Student: Which surface of the target, a bacterial NIPSNAP domain-containing protein, does this minibinder cover? Here are the starting sequences.

Target: MYVIREVLNCKPGKVRQMVEKFRSISTVLKEMGQEPLRVLTDVTGEPYWTIVAEARVEKIDDFFAMEQNLMTNETLRKTMADYHDLVDRGRREIYRLES

Binder: GISLEDLSDDEREEVLIRLAQLSHYFMFFMMGNGLDAKDFELSKKDRKEFKKEVKKEEDISDEEFDELLELLQEVLRSQ

The two are predicted to dock like this:
């Protein structure tokens, strides 16, 4: 089982808007019968204005299926259209769940 | 290109994990620029721009980028 994390460093004061976007993504995932994303924001460790969204998948194939469904969702495409105005940098981290 | 069907289960999984890294940039590039995800194709102009963005973040050759992008698009289409 894998944990896939989207780590996004948002522009100052923009993290709240990104939280709402990931909540919308989680709503769509739940409608598809999938677990919602776990959404976290920084307290310590990461720079200010950091959002983390985590997904759990058994196989990497399952992540690509989920990603394709999200990318073809018209509502999410519109919701994410201003992404570049909110986020400076992002990375994807992939971890194996050991327990 | 290489066919995922010819790989062992372990080799296939390793390739897919590597593709998942590229997929991060691809997903946000497509959605963040308002691009239609039809067939996951990029225009010649958008592909050049996307390659430029990925190379800012990753140490990847042009040849490696081209090969991985083609494979990623095939994987996404097959879902």
């Amino acid at each position: 089982m894998y944990v896939i994390r989207e780590v996004l460093n948002c522009k100052p004061g923009k993290v709240r808007q990104m939280v709402e976007k990931f909540r919308s993504i989680s709503t769509v995932l739940k409608e598809m019968g999938q677990e919602p994303l776990r959404v976290l924001t920084d307290v310590t460790g990461e720079p200010y204005w950091t959002i983390v969204a985590e997904a759990r998948v058994e196989k990497i194939d399952d992540f690509f299926a989920m990603e394709q469904n999200l990318m073809t969702n018209e509502t999410l495409r519109k919701t994410m259209a201003d992404y570049h105005d909110l986020v400076d940098r992002g990375r994807r981290e992939i971890y194996r769940l050991e327990s | 290109g290489i066919s995922l069907e010819d790989l062992s289960d372990d080799e296939r999984e390793e390739v897919l994990i590597r593709l998942a890294q590229l997929s991060h940039y691809f997903m946000f590039f497509m959605m963040g620029n308002g691009l239609d995800a039809k067939d996951f194709e990029l225009s010649k102009k958008d592909r050049k721009e996307f390659k430029k963005e990925v190379k800012k973040e990753e140490d990847i050759s042009d040849e490696e980028f081209d090969e991985l992008l083609e494979l990623l698009q095939e994987v996404l289409r097959s879902q």

Tutor: The binder's first helix lies across target helices bearing Phe64, Met71 and Met80, and reaches strands bearing Tyr2, Glu6 and Arg92. The complexes are computer models, so every structure and binding outcome is predicted rather than measured. Each design is compared with the template, the best so far.

Student: Leu16, in that first helix, rests against the target's Ile60 and Phe64. How would binding shift with L16M?

Tutor: It would probably not shift, so the template stays. Methionine keeps both contacts and reaches the target's Asp61, apparently one greasy side chain substituting for another.

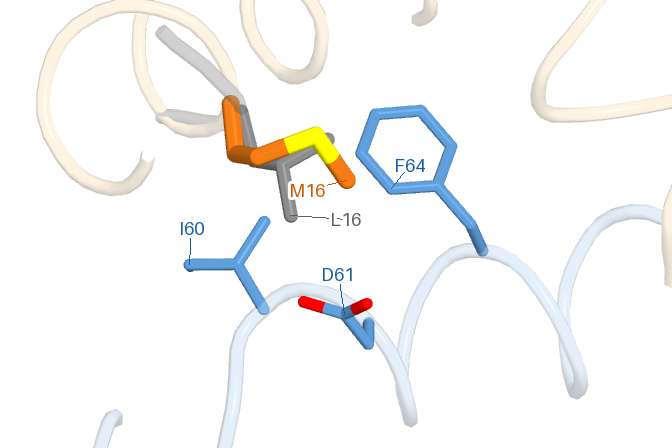
L16M beside the target's Ile60, Asp61 and Phe64, with the old side chain gray, the new one orange and target residues blue. The close-ups each come from a single predicted structure, whose polar contacts are dashed; the text counts only contacts that most of the models share.

Student: The binder's loop residue Leu35 grazes the target's Arg77. Should L35V go into affinity maturation?

Tutor: It's optional, and is left out; predicted binding seems unaffected. Valine also just brushes Arg77, so little seems to depend on this side chain.

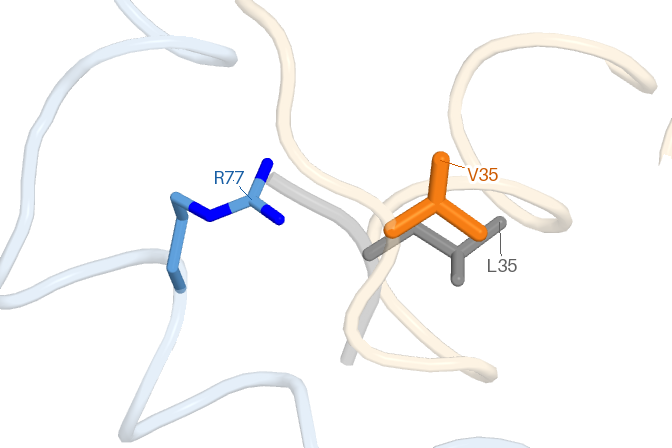
L35V near the target's Arg77.

Student: What happens to predicted affinity with L16E and F28Y? The binder's Leu16 touches the target's Ile60 and Phe64, while its Phe28, further along the helix, meets Met80 and Tyr83.

Tutor: It holds steady, and neither is kept. Both new residues preserve the packing. Tyr28 adds a hydrogen bond to the target's Glu6, but Glu16 sits near the like-charged target Asp61, which loses its salt bridge to the binder's Arg12. Packing on the target's Tyr2 also goes. Gains and losses may cancel.

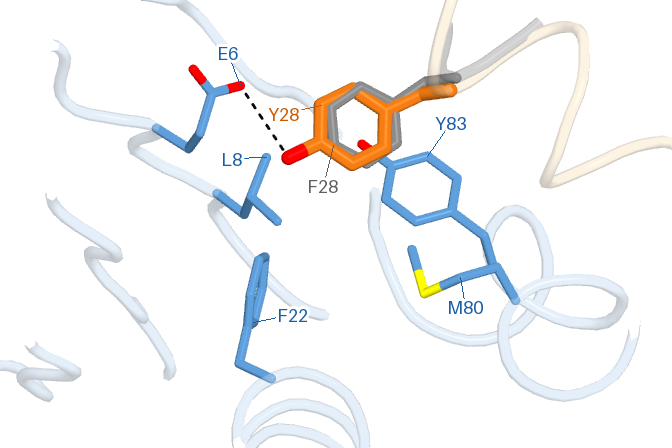
F28Y among the target's Glu6, Leu8, Phe22, Met80 and Tyr83.

Student: Do L19Q and F28K make a better binder? In the first helix, Leu19 leans on the target's Phe64, and Phe28 on its Met80 and Tyr83.

Tutor: No, the prediction is far worse, and both are dropped. No reliable bound arrangement emerges. Putting polar groups against hydrophobic surface is a plausible cause, though either change could be responsible.

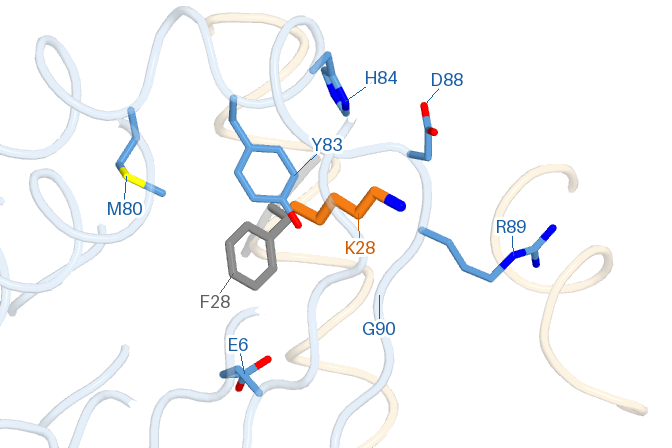
F28K with the target's Glu6, Met80, Tyr83, His84, Asp88, Arg89 and Gly90.

Student: How would binding respond to G34K with V75S? The binder's loop Gly34 skims the target's Arg77, and Val75, in its third helix, contacts the target's Phe64.

Tutor: It would likely weaken, so the template stands. The binder's placement becomes uncertain. Lysine may repel Arg77 or strain a loop suited to glycine, while serine offers Phe64 less nonpolar surface.

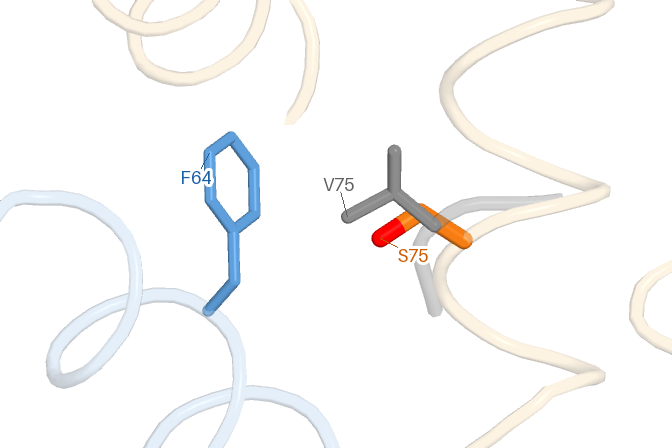
V75S beside the target's Phe64.

Student: Glu57, in the binder's second helix, is only just in touch with the target's Arg89. Is E57K one to take into maturation?

Tutor: No; it seems to undermine predicted binding. There is no dependable complex to inspect, but a positive charge facing Arg89 could turn attraction into repulsion, even with little direct contact.

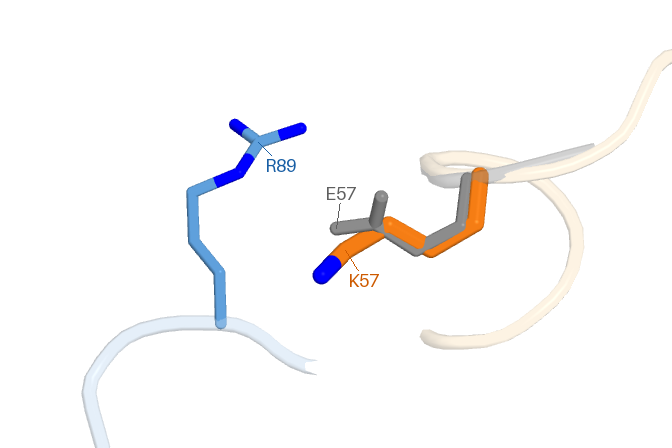
E57K near the target's Arg89.

Student: Describe the predicted affinity after I17Y and H24Y, both in the first helix. Ile17 touches the target's Tyr2 and Ile60; His24 hydrogen-bonds to its Glu6 and lies along Gly90, Arg91 and Arg92.

Tutor: It stays level, and the template is unchanged. Tyr17 adds hydrogen bonds to the target's Tyr2 and Arg96. Tyr24 trades the Glu6 bond for bonds to the backbone of Gly90 and Arg91. The binder's Leu16 and Ala20 lose contact with the target's Phe64, perhaps offsetting the gains.

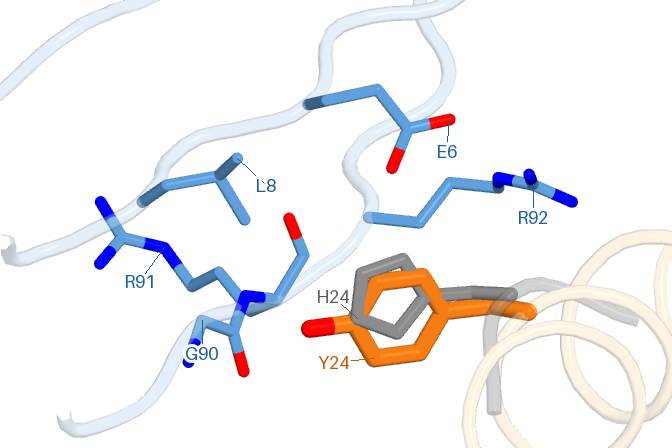
H24Y with the target's Glu6, Leu8, Gly90, Arg91 and Arg92.

Student: Is the binder better with F28K and F40Q? Phe28 sits against the target's Met80 and Tyr83, and the loop's Phe40 against its Gln68 and Met71.

Tutor: No, it's predicted to be worse, with no trustworthy binding position, and neither is kept. Losing aromatic packing probably hurts. Both designs containing Lys28 fare poorly, which casts suspicion on it without isolating it.

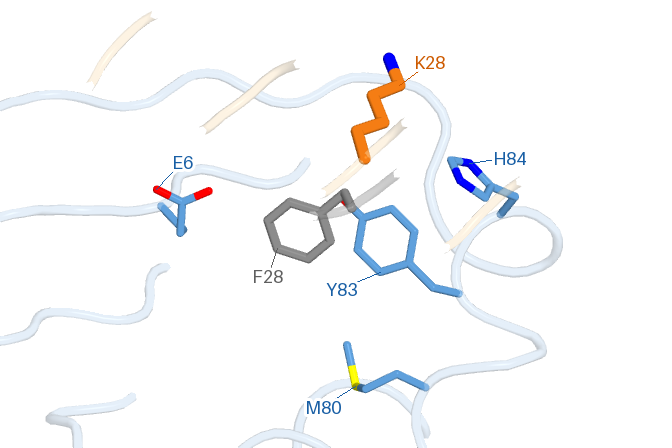
F28K beside the target's Glu6, Met80, Tyr83 and His84.

Student: Ser23, in the first helix, hydrogen-bonds to the target's Glu67, and the binder's loop Asp36 brushes the target's Arg77. What would S23Y with D36Q do to binding?

Tutor: It would likely weaken, so both are discarded. The model cannot place the binder with confidence. A bulky ring may not fit where serine sits, though the lost negative charge could also matter.

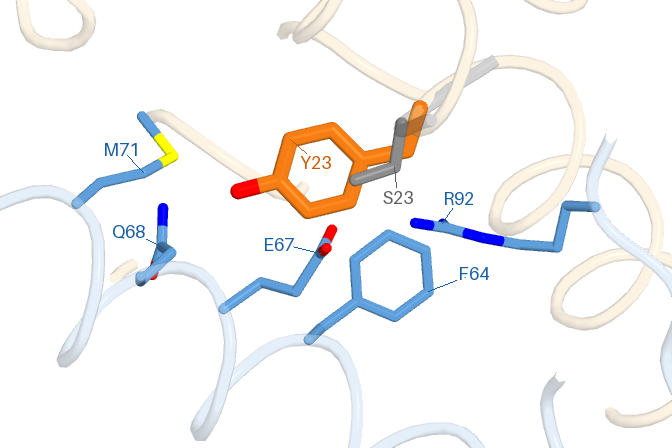
S23Y among the target's Phe64, Glu67, Gln68, Met71 and Arg92.

Student: Should I17L and M31F go into maturation? In the first helix, Ile17 meets the target's Tyr2 and Ile60, and Met31 its Leu76 and Met80.

Tutor: Yes; they seem to boost predicted binding, and both enter the template. Leu17 keeps the same partners, while Phe31 now lies against the target's Met71, Arg77 and Met80. The ring may fill this largely hydrophobic patch better, although the two changes share the credit.

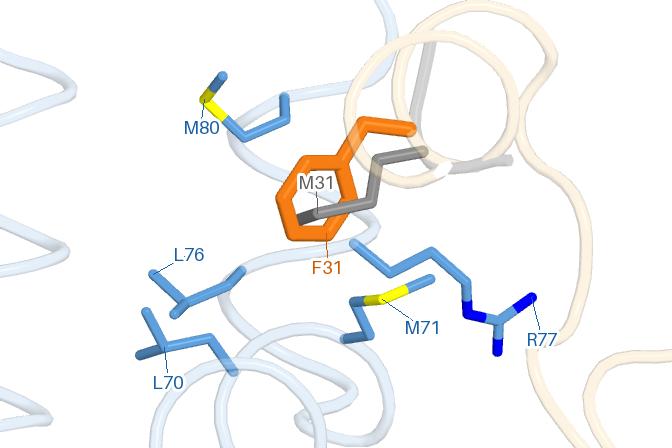
M31F among the target's Leu70, Met71, Leu76, Arg77 and Met80.

Student: The binder's Leu16 now touches the target's Ile60, Asp61 and Phe64, and its Ser23 touches Phe64 while bonding to Glu67. How does predicted affinity respond to L16I with S23R?

Tutor: It falls sharply, and the template stays. No convincing complex forms in the model. Arginine could crowd the site or repel the target's nearby Arg92, and isoleucine's branching close to the backbone may fit poorly.

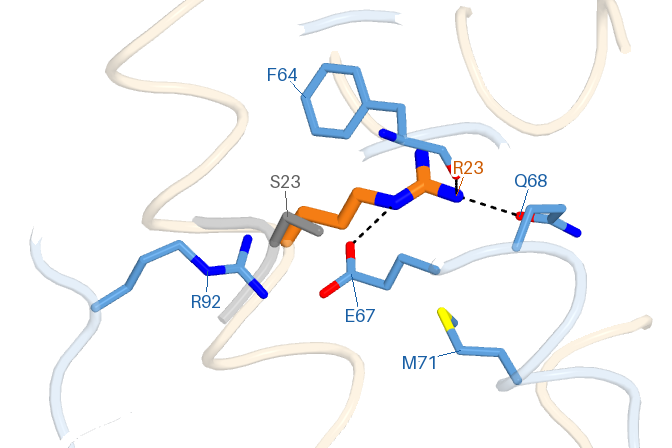
S23R with the target's Phe64, Glu67, Gln68, Met71 and Arg92.

Student: Glu53, in the second helix, has no lasting contact with the target. Does E53Y make a better binder?

Tutor: Yes, the prediction improves, and it joins the template. Tyr53 settles against the target's His84, probably extending the interface through ring packing. Further off, the binder's Leu17 reaches the target's Ile94, and its Gln21 bonds to the backbone of the target's Arg92.

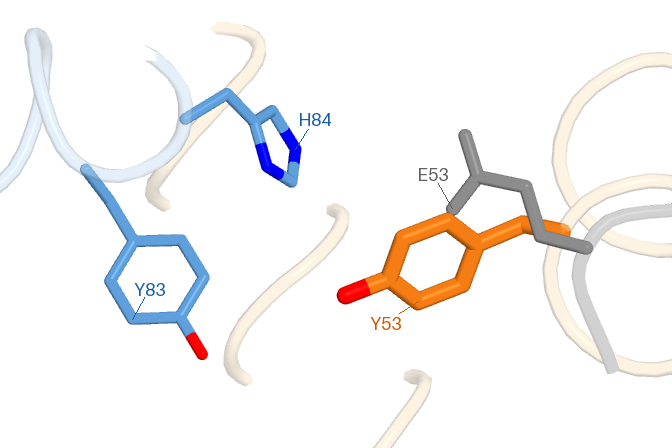
E53Y beside the target's Tyr83 and His84.

Student: How would binding shift with S23Q and L76Y? The binder's Ser23 contacts the target's Phe64 and Glu67; its Leu76, in the third helix, touches the target's Gln68.

Tutor: It would likely weaken, so the pair is set aside. Gln23 still touches Glu67, but hydrogen-bonds to the target's Arg92 instead. Tyr76 gains a backbone hydrogen bond with Gln68 and reaches the target's Met71, while the binder's Val75 and Gln79 leave Phe64. Losing the Glu67 bond may contribute, but the contacts give no clear explanation.

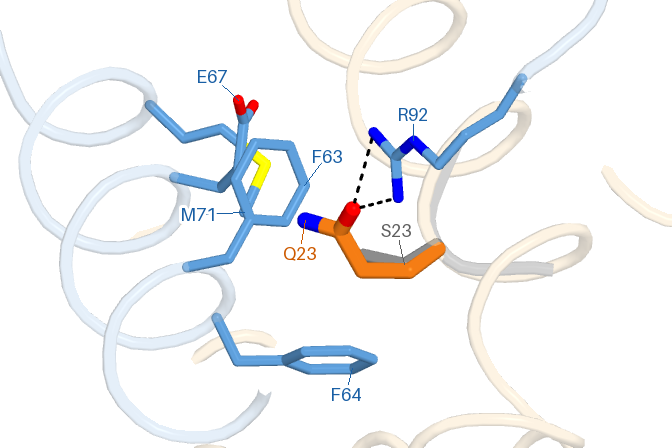
S23Q with the target's Phe63, Phe64, Glu67, Met71 and Arg92.

Student: In this template, the binder's Asp36 forms a salt bridge with the target's Arg77, and its Glu57 another with Arg89. Do D36R and E57Q belong in maturation?

Tutor: Yes; they appear to strengthen predicted binding, and both are carried forward. Arg36 pairs with the target's Glu74, despite lying against the like-charged Arg77. Gln57 rests on Arg89 and bonds to the backbone of the target's Gly90, while the binder's Asn33 gains a bond to the target's His84. These may outweigh the lost bridges. Unlike the earlier lysine, glutamine brings no positive charge to Arg89.

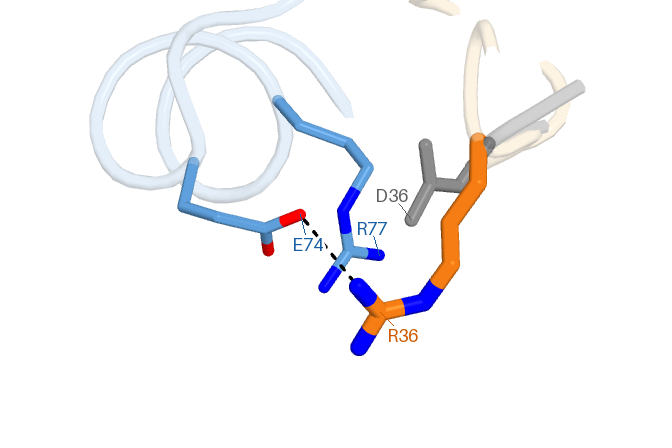
D36R with the target's Glu74 and Arg77.

Student: What about predicted affinity with Y25H and L76Y? The binder's first-helix Tyr25 hardly touches the target's Gly90, and its Leu76 now contacts the target's Gln68 and Met71.

Tutor: It rises, and this becomes the template. Both new residues keep the old partners, and the binder's Leu72 and Val75 actually lose the target's Phe64, so the contacts don't explain the gain. Tyr76 is evidently acceptable here, hinting that Gln23 is the liability in the earlier pairing.

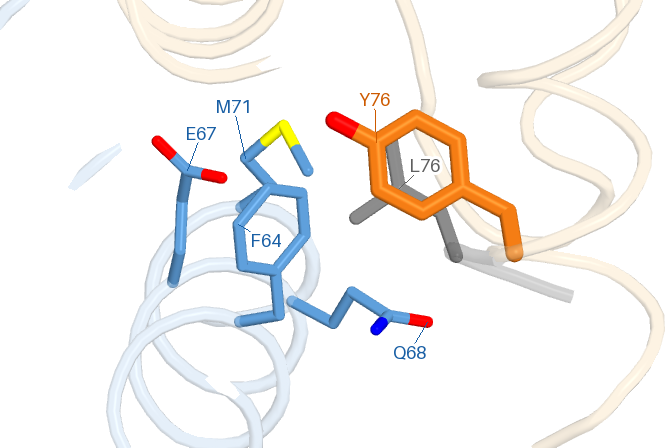
L76Y beside the target's Phe64, Glu67, Gln68 and Met71.

Student: Met27 and Met30, in the first helix, both lie on the target's Met71, and Met27 also on its Glu67. Do M27V and M30V improve the binder?

Tutor: No, it's predicted to bind less well, and the methionines stay. The valines touch the same residues, but being shorter and less suited to a helix, they may pack less snugly.

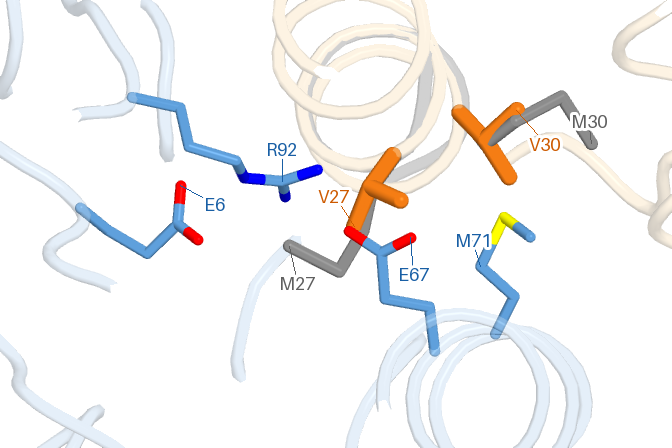
M27V and M30V with the target's Glu6, Glu67, Met71 and Arg92.

Student: The binder's Ser23 now touches the target's Phe64 and bonds to Glu67 and Arg92, while its Leu35 has a backbone hydrogen bond with the target's Arg77. Would S23E with L35V shift binding?

Tutor: Probably not, so the template holds. Val35 keeps the backbone bond. Glu23 forms a salt bridge with Arg92 but approaches the negative Glu67, effects that may balance. Since glutamate is about as large as glutamine, size alone cannot explain the results here.

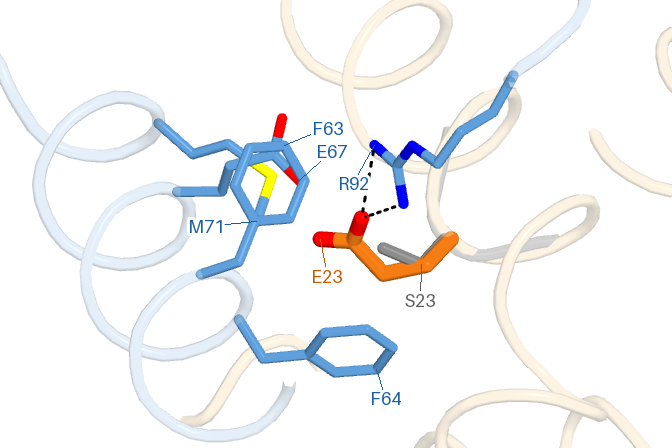
S23E among the target's Phe63, Phe64, Glu67, Met71 and Arg92.

Student: Should F26Y and R47K go into maturation? The first helix's Phe26 touches the target's Met71; the second helix's Arg47 has no consistent target contact.

Tutor: They're optional, and neither is adopted; predicted binding seems unaffected. Tyr26 still meets Met71 and Lys47 finds no steady partner, as suits conservative swaps. The binder's Tyr76 gains bonds to the target's Glu67 and Gln68 without evident benefit.

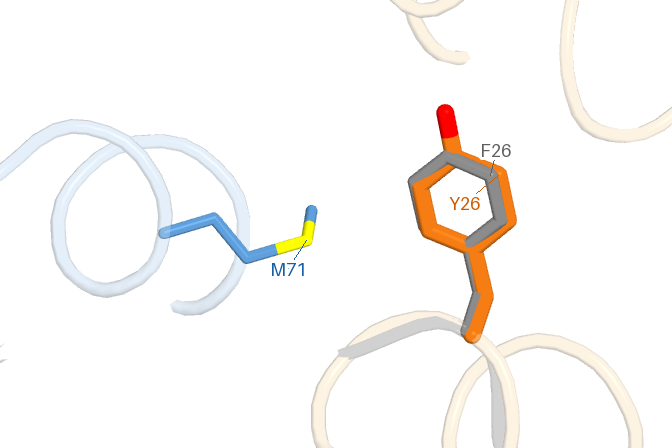
F26Y beside the target's Met71.

Student: Which design is best overall?

Tutor: The one carrying I17L, Y25H, M31F, D36R, E53Y, E57Q and L76Y. It has a confidently modelled interface and is predicted to bind far better than the start.

Its sequence: GISLEDLSDDEREEVLLRLAQLSHHFMFFMFGNGLRAKDFELSKKDRKEFKKYVKKQEDISDEEFDELLELLQEVYRSQ

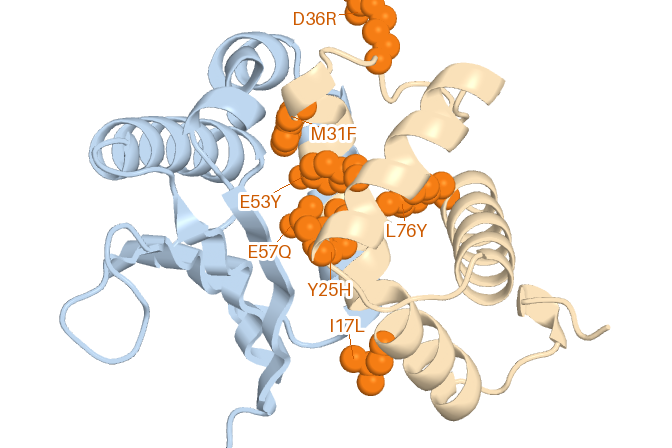
The whole final complex, with the target pale blue, the binder pale orange and side chains that differ from the start as orange spheres.

Student: So what does this target want from a binder?

Tutor: The predictions favor a hydrophobic first-helix face. Binder Leu16, Leu17 and Leu19 cover the target's Ile60 and Phe64; Phe26, Met27 and Met30, joined by the loop's Phe40, surround its Met71; and aromatic rings at binder positions 28 and 31 meet its Met80. Polar partners flank this face: binder Ser23 for the target's Glu67 and Arg92, and His24 for its Glu6.

At the edges, they favor binder Tyr53 against the target's His84, the only gain traced to a single change, along with Arg36 and Gln57 together, and His25 with Tyr76.

They argue against lysine at binder position 57. Less certainly, because those changes come in pairs, avoid tyrosine, arginine or glutamine at 23, valines at 27 and 30, and polar replacements at 19, 40 and 75, or lysine at 28 and 34.